A protein surface that mixes long loops, clustered charges and exposed hydrophobic groups poses an awkward chemical problem. A binder has to cover the greasy parts while compensating the polar groups for the water it displaces. The site considered here, on the folate-pathway enzyme 2-amino-4-hydroxy-6-hydroxymethyldihydropteridine diphosphokinase, presented this mixture, with aspartates, arginines and aromatic rings close together.

The target sequence was: MNHSKNATDSHNEDQTNTEPTDAYIALGSNVGDRERLLHEALLLIDRHPAIQVTRISGIYETDPVGYTDQPAFLNMTAALSTTLAPIELLHVLLEFEQQLGRTRDIRWGPRTIDLDLLLMADVQMDEEVLTLPHPRMMERAFVLVPLHEVLSSGHPLQEQVNQIAVRALKDGEEGIALWNTINWPGASAHSAN

The starting design, an 82-residue minibinder, was: MLEKILRLLDLIDQFFEAVDNGAPEEVLIELYKQFFKVFKELMEELEAAGEIIDDEETQEEFDKLMERYRDFRRWQEWNMPP

Predicted structure:
């Protein structure tokens, strides 16, 4: 019995997905020109050849946890359409965080941005580098309030997210309140109502 | 300016060491308060200087601080109760 060792017929699985999938991210900033940085992040993400920003939430301000001297956060979410696999998308987001967080540009001053991957379609994964759905998202108003504005009406979590977000906003959890909105060409999801 | 940056980096190190050692929440909150008191002073100093850092060593440590601050803040945002 001879197994050929000359074959190059190993599985050539393409990690790039050719059919777009929906992804959802959280964006946060609390140092520098926070709103401008959020907008710059959206533009950078949308410019990536494998990503389109399809919907964005309003921008919400939340209280800092535990102490009053910290600048308040601005938080929002975005829906993306992408052909990237989950780990590939994570790496792109991490690279954008570093690019956007550079402080040597006098025009922009010191700044921070967080880009967190929340959901990708119906993907479930629990790996050290990435857990989807994000394991803490259902506990945080700063995620759920903006997320309910962009989550697809057919998504399995939509009803649960909407119910929790409406209550969180009504109760003012984490001090959350609408701050402002950004005009986004083609889609503007500023409020669930 | 550099002294505040180095102090802040040290406070972040102390904070995560305390987390790793299972320190009580009260210890974490106190380190957190000390951090943001100095951080506010640093941001005010930067604003007064027109947000210009003209010393390469100070700029390098500030860049490191802002990276560490992102980790510090993200940990707090996800892990501390509102």
């Amino acid at each position: 019995m001879n197994h050929s060792k000359n074959a190059t017929d190993s599985h050539n699985e393409d990690q790039t997905n050719t059919e777009p999938t929906d992804a959802y991210i959280a964006l946060g900033s609390n140092v520098g020109d926070r709103e401008r940085l959020l907008h710059e992040a959206l533009l950078l993400i949308d410019r990536h050849p494998a990503i389109q920003v399809t919907r964005i939430s309003g921008i919400y301000e939340t209280d800092p946890v535990g102490y009053t001297d910290q600048p308040a956060f601005l938080n929002m979410t975005a829906a993306l359409s992408t052909t990237l696999a989950p780990i590939e998308l994570l790496h792109v987001l991490l690279e954008f965080e570093q690019q956007l967080g550079r402080t040597r540009d006098i025009r922009w001053g010191p700044r921070t941005i967080d880009l967190d991957l929340l959901l990708m379609a119906d993907v479930q994964m629990d790996e050290e580098v990435l857990t989807l759905p994000h394991p803490r998202m259902m506990e945080r108003a700063f995620v759920l309030v903006p997320l309910h504005e962009v989550l697809s009406s057919g998504h399995p979590l939509q009803e649960q997210v909407n119910q929790i977000a409406v209550r969180a906003l009504k109760d003012g959890e984490e001090g959350i309140a609408l701050w402002n909105t950004i005009n986004w060409p083609g889609a503007s999801a500023h409020s669930a109502n | 300016m550099l002294e505040k940056i180095l102090r802040l980096l040290d406070l972040i190190d102390q904070f995560f060491e305390a987390v790793d050692n299972g320190a009580p929440e009260e210890v974490l909150i106190e380190l957190y308060k000390q951090f943001f008191k100095v951080f506010k002073e640093l941001m005010e100093e930067l604003e007064a200087a027109g947000e210009i850092i003209d010393d390469e060593e100070t700029q390098e440590e500030f860049d490191k601080l802002m990276e560490r601050y992102r980790d510090f803040r993200r940990w707090q945002e996800w892990n501390m109760p509102p």

All structures and effects on binding described here were computed, and none has been tested by experiment. Each design was built on the incumbent, the best design up to that point, and compared with it. Target residues are labelled as such, and all others belong to the binder.

In the starting model, the binder's helix 2 lay mainly against the target loop spanning Y67 to Q70. Helix 3 reached across the target's acidic E97, D114 and D116 toward its R140 and F142, and the binder's tail touched target V65 and E174.

The first design combined E51L in the loop after helix 2 with Y69H and W78L in helix 3. Predicted affinity was far lower. Originally, E51 touched target P110, Y69 hydrogen-bonded to target N30, and W78 nestled among target D116, H134, R136, M137, R140, F142 and V143. The variant could not be placed reliably, so its contacts were unknown. Leucine probably filled the tryptophan's pocket poorly, although the other substitutions may have shared the blame.

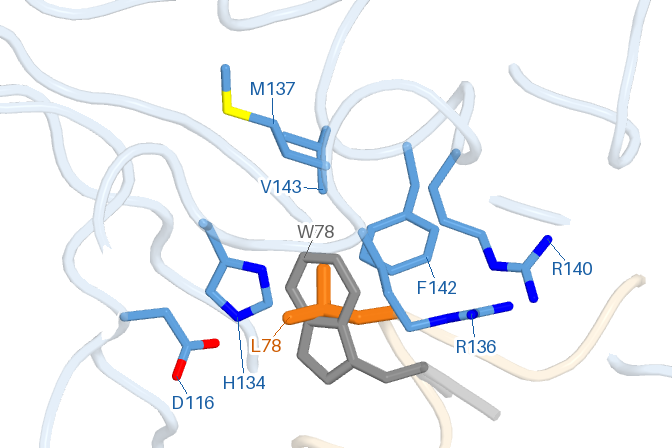
W78L beside target D116, H134, R136, M137, R140, F142 and V143, with the old side chain gray, the new one orange and target residues blue. The close-ups each come from a single predicted structure, whose polar contacts are dashed; only those that persist from model to model count as bonds in the text.

F62M and R74E, both in helix 3, came out behind in the prediction. F62 had rested on target P110, while R74 formed salt bridges with target E97, D114 and D116. Again there was no trustworthy model of the complex. A carboxylate facing that acidic cluster would be expected to repel it, but the effect could not be separated from losing the ring at 62.

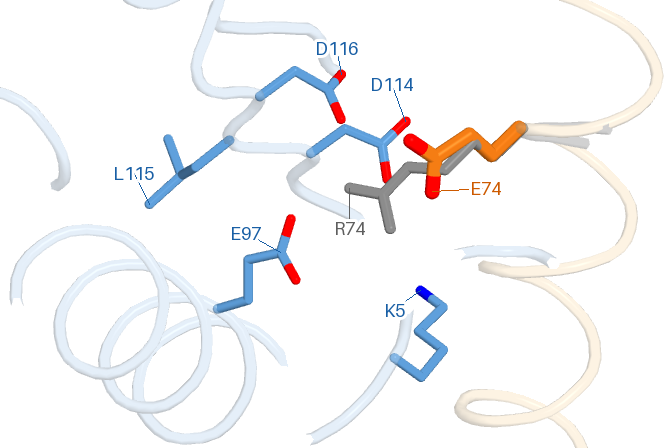
R74E with target K5, E97, D114, L115 and D116.

With F36Y and F39W in helix 2, computed binding stayed about the same, and the start remained the incumbent. Y36 kept the phenylalanine's contact with target Q70 and added a hydrogen bond to it, but Y32 lost its own bond to that residue. W39 only grazed target V31, where F39 had packed. The larger aromatics seemed to rearrange contacts without net benefit.

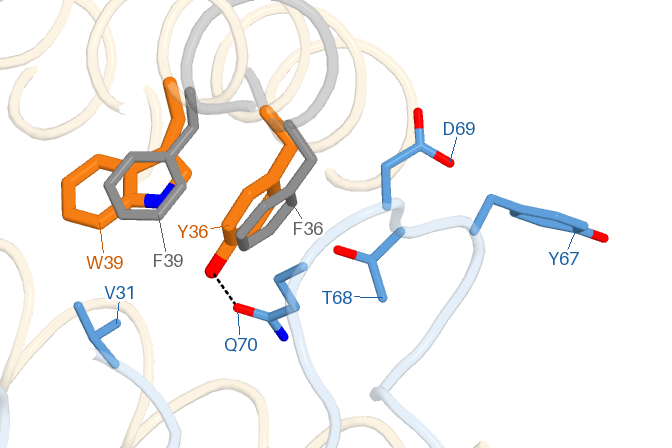
F36Y and F39W near target V31 and the target loop from Y67 to Q70.

Pairing Y32A in helix 2 with E51Y in the following loop gave a better predicted binder. A32 gave up the hydrogen bond to target Q70 and just brushed target T68. Where E51 had reached only target P110, Y51 spread along target I106, R107, W108, G109 and P110, and M43 also settled against that proline. A flat ring suits the exposed backbone and proline of such a loop, making Y51 the likelier contributor, though it was not tested alone. Both substitutions were carried forward.

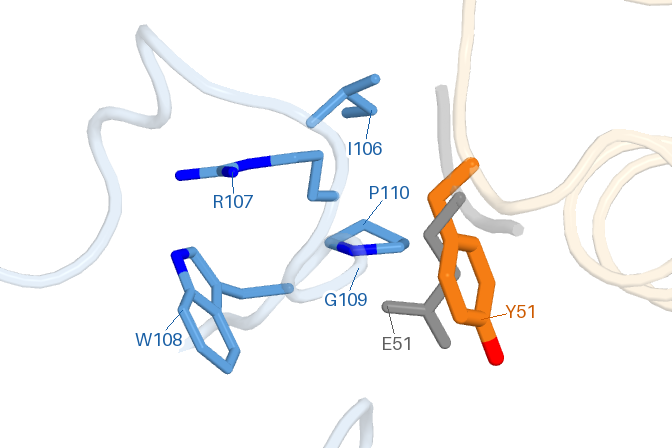
E51Y alongside the target loop from I106 to P110.

Next came F36I in helix 2 and N79I at the end of helix 3, and the predicted effect was negative. I36 still met target D69 and Q70 but lost the ring's contact with target T68. I79 lay against target R136, to which asparagine had hydrogen-bonded. Either loss might have mattered, and new bonds from K40 and R74 to the target backbone evidently did not compensate.

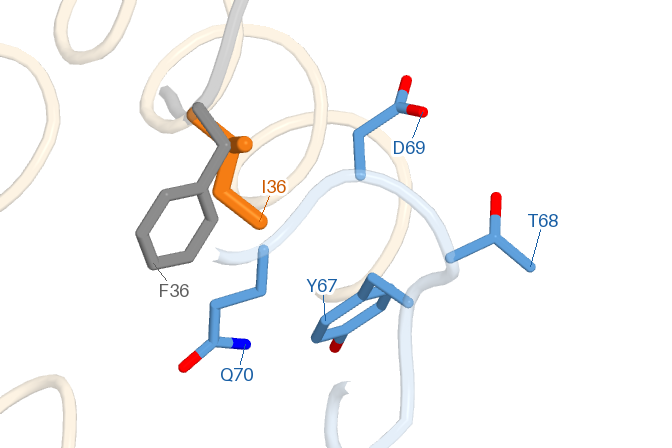
F36I with target Y67, T68, D69 and Q70.

F36Q on its own made computed binding go up. Glutamine also let go of target T68 while staying against target D69 and Q70, but it added a hydrogen bond to the backbone of that aspartate. An amide can satisfy exposed peptide groups as a phenyl ring cannot, which may explain the gain. Shifts elsewhere could have helped too, since R73 traded a salt bridge with target D114 for a bond to the backbone of target P71. This design became the incumbent.

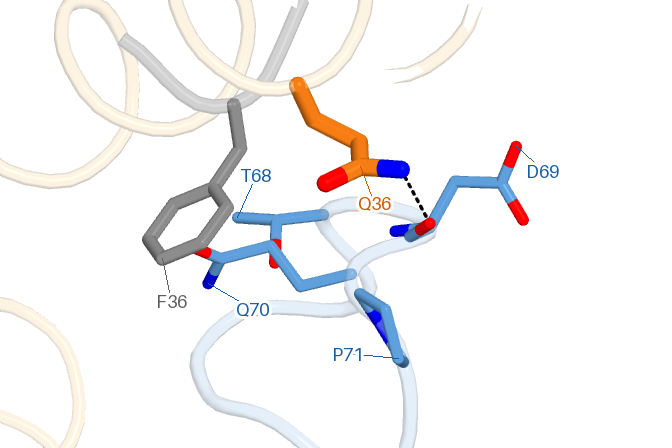
F36Q with target T68, D69, Q70 and P71.

A design carrying L46M in helix 2, Q59L in helix 3 and P82Q in the tail had lower predicted affinity. Positions 46 and 59 had no stable target contact in the incumbent, and their replacements merely skimmed target P110 and R104, respectively. Q82 retained the proline's contacts with target D63 and E174, adding target V65 and a bond to the aspartate's backbone. Meanwhile Y51 slipped off target W108 and R73 lost its bond to target P71, so local gains may have been paid for elsewhere.

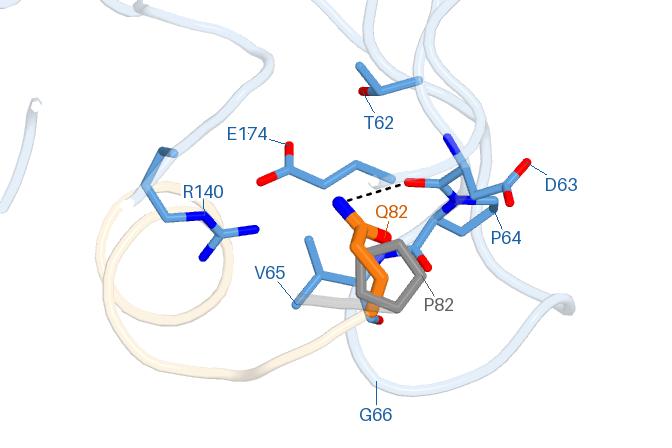
P82Q near target D63, V65, R140 and E174.

Shortening one helix 3 side chain through Q59N produced a poorer predicted binder. Unlike the glutamine, N59 hydrogen-bonded to target R104. R73 also switched partners, leaving target Q70 and P71 for bonds to target N30, T112 and D114, and M80 came away from target V65. These contacts did not clearly explain the decline, a reminder that an added hydrogen bond need not improve a design.

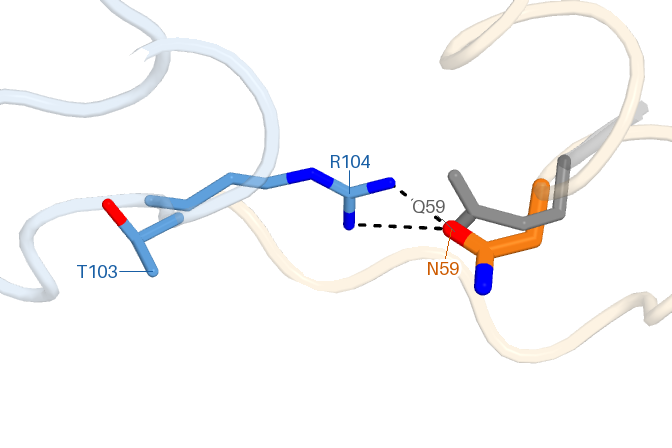
Q59N beside target T103 and R104.

A32L in helix 2 and R74K in helix 3 left predicted affinity essentially unchanged, and neither was kept. Leucine packed against target V65 and T68, where alanine had made only glancing contact with that loop. Lysine preserved the salt bridges to target E97 and D116 but not the one to target D114. The changes may have cancelled out, or each may have mattered little.

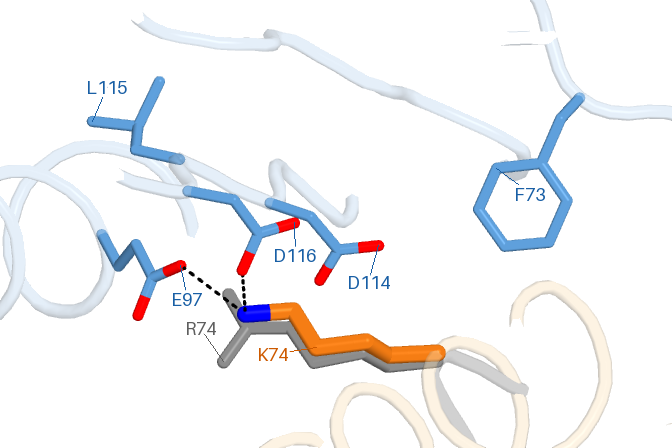
R74K among target F73, E97, D114, L115 and D116.

When Q36N in helix 2 accompanied M80I and P81Q in the tail, computed binding went down. The shorter amide bonded to the backbone of target T68 instead of target D69. I80 kept the contact with target V65, but Q81 left target R140, where proline had rested. W78 and N79 also lost hydrogen bonds to target D116 and R136, respectively, suggesting that the altered tail unsettled the end of helix 3.

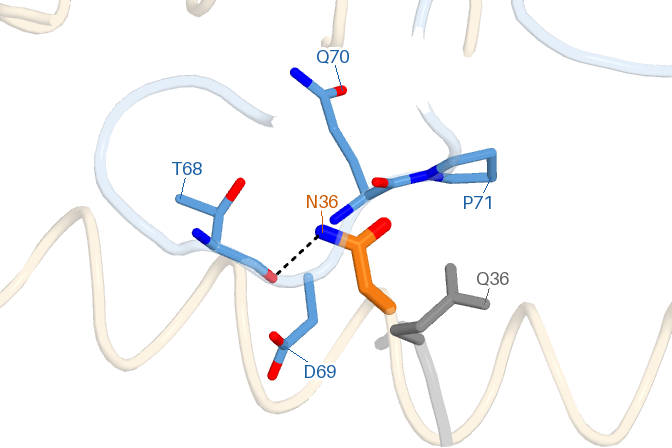
Q36N with target T68, D69, Q70 and P71.

R73S and R74N in helix 3, together with P82Y in the tail, finished about level in the prediction and were not retained. Of the arginine's partners, S73 kept only target F73. N74 exchanged the salt bridges for a hydrogen bond to target D116, while Y82 extended the proline's footprint to target P64, V65 and R140. Either the added packing offset the lost charges, or those salt bridges were worth less than they looked.

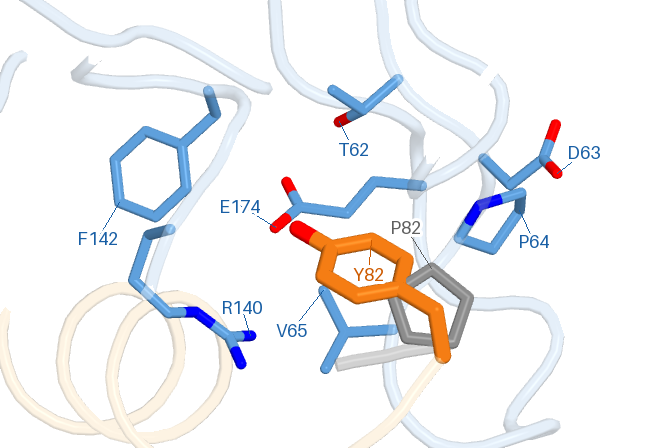
P82Y near target D63, P64, V65, R140 and E174.

For I53V in the loop before helix 3 and Q59R within that helix, the predicted effect was negative. Neither position had held a consistent contact in the incumbent. V53 now grazed target I106, and R59 bonded to the backbone of target T103 and R104, but M80 and P81 lost their contacts with target V65 and R140. Engaging one end of the helix may have loosened the other, though the cause remained unclear.

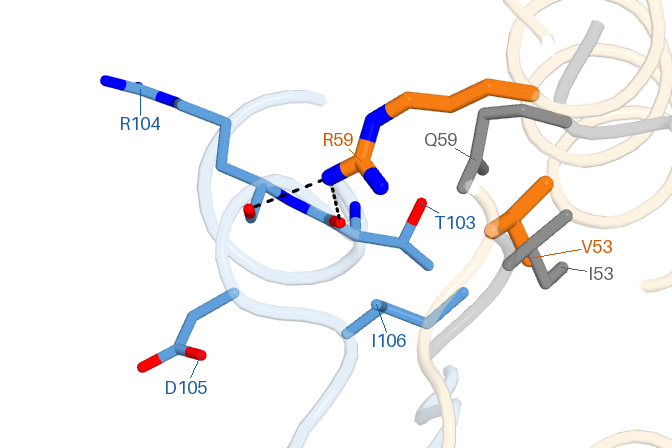
Q59R and I53V beside target T103, R104, D105 and I106.

Combining I29K in helix 2, W78K in helix 3 and P81S in the tail yielded a much poorer predicted binder. I29 had only skirted the target loop around V65, and P81 had leaned on target R140, whereas W78 had filled its pocket and hydrogen-bonded to target D116. No dependable placement emerged for the variant. Swapping a broad ring for a slender, charged chain was the most plausible cause, although it was not isolated.

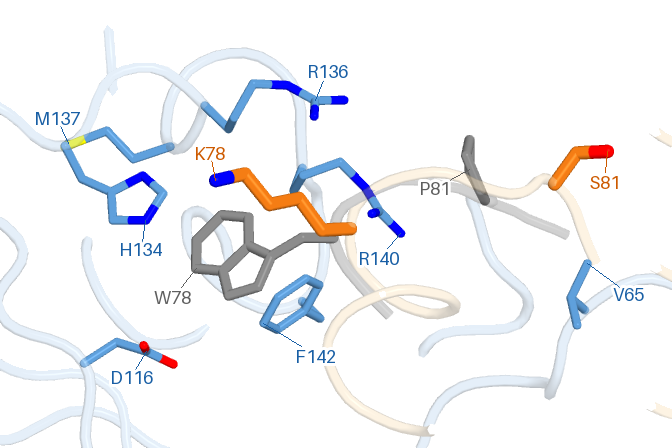
W78K and P81S, laid onto the earlier design's pose, with target V65, D116, H134, R136, M137, R140 and F142.

Q36F in helix 2, with R73T and E77Q in helix 3, came out ahead in the prediction. The restored phenylalanine gave up the backbone bond to target D69 and lay against target Q70 and P71. T73 lost the arginine's bond to target P71 but stayed on target F73 and hydrogen-bonded to target N30. Q77 preserved the glutamate's contacts with target F73, N75, R140 and F142 while removing a negative charge near target D114. Relief of that repulsion was an attractive explanation, but no single substitution could be credited, and the gain may have come despite Q36F. All three passed into the new incumbent.

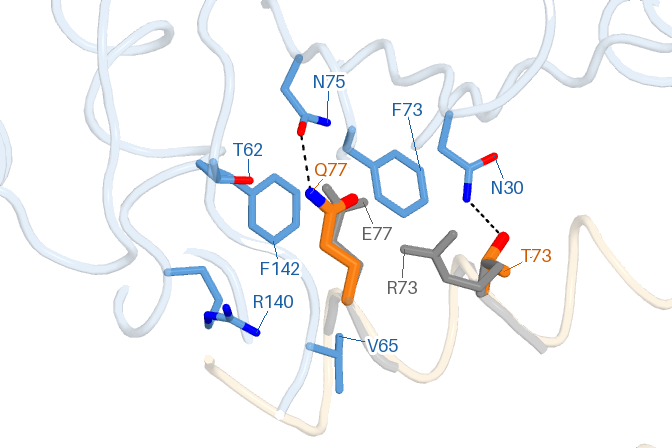
E77Q and R73T with target N30, F73, N75, R140 and F142.

With M43W in helix 2 and Q77M and W78R in helix 3, predicted affinity was far lower. W43 added target V31 to the contact with target P110, while M77 lost the hydrogen bond to target N75. R78 formed a salt bridge with target D116 but abandoned the tryptophan's extensive packing. An ion pair was probably poor compensation for a vacated pocket, especially one already flanked by target arginines.

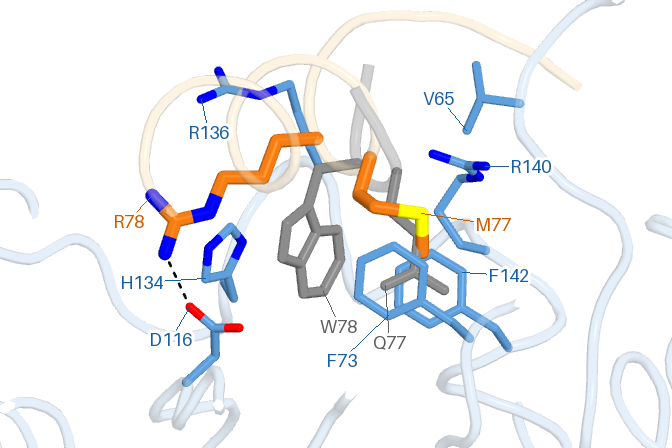
W78R and Q77M among target F73, D116, H134, R136, R140 and F142.

The best design overall was the one produced by Q36F, R73T and E77Q. With position 36 back to phenylalanine, it differed from the start by Y32A, E51Y, R73T and E77Q. It was a far better predicted binder than the start, and its interface was modelled with confidence.

Its sequence was: MLEKILRLLDLIDQFFEAVDNGAPEEVLIELAKQFFKVFKELMEELEAAGYIIDDEETQEEFDKLMERYRDFTRWQQWNMPP

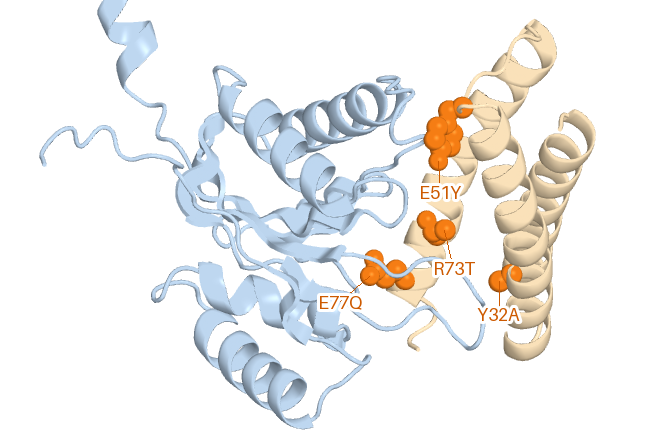
The whole final complex, with the target pale blue, the binder pale orange and the side chains that differ from the start as orange spheres.

Above all, the predictions favored tryptophan at binder position 78, filling the pocket between target D116 and F142. Every design that replaced it, whether with leucine, lysine or arginine, fell far behind, though each carried other substitutions. Nearby, they favored neutral side chains able to hydrogen-bond: Y69 and T73 to target N30, Q77 to target N75, and N79 to target R136. Arginine at 74 complemented the target's acidic cluster, but lysine and asparagine were tolerated in combination, so avoiding negative charge at 74 and 77 appeared more important than keeping every salt bridge.

Elsewhere, the models favored an aromatic ring at 51 along the target loop from I106 to P110, with the binder's M43, F62 and M66 gathered around that proline. Alanine sufficed at 32. Position 36 accommodated glutamine or phenylalanine, with glutamine ahead in the only direct comparison. Q59 and the tail's P81 seemed best left alone, since every design that altered either had lower predicted affinity, even when it gained new contacts.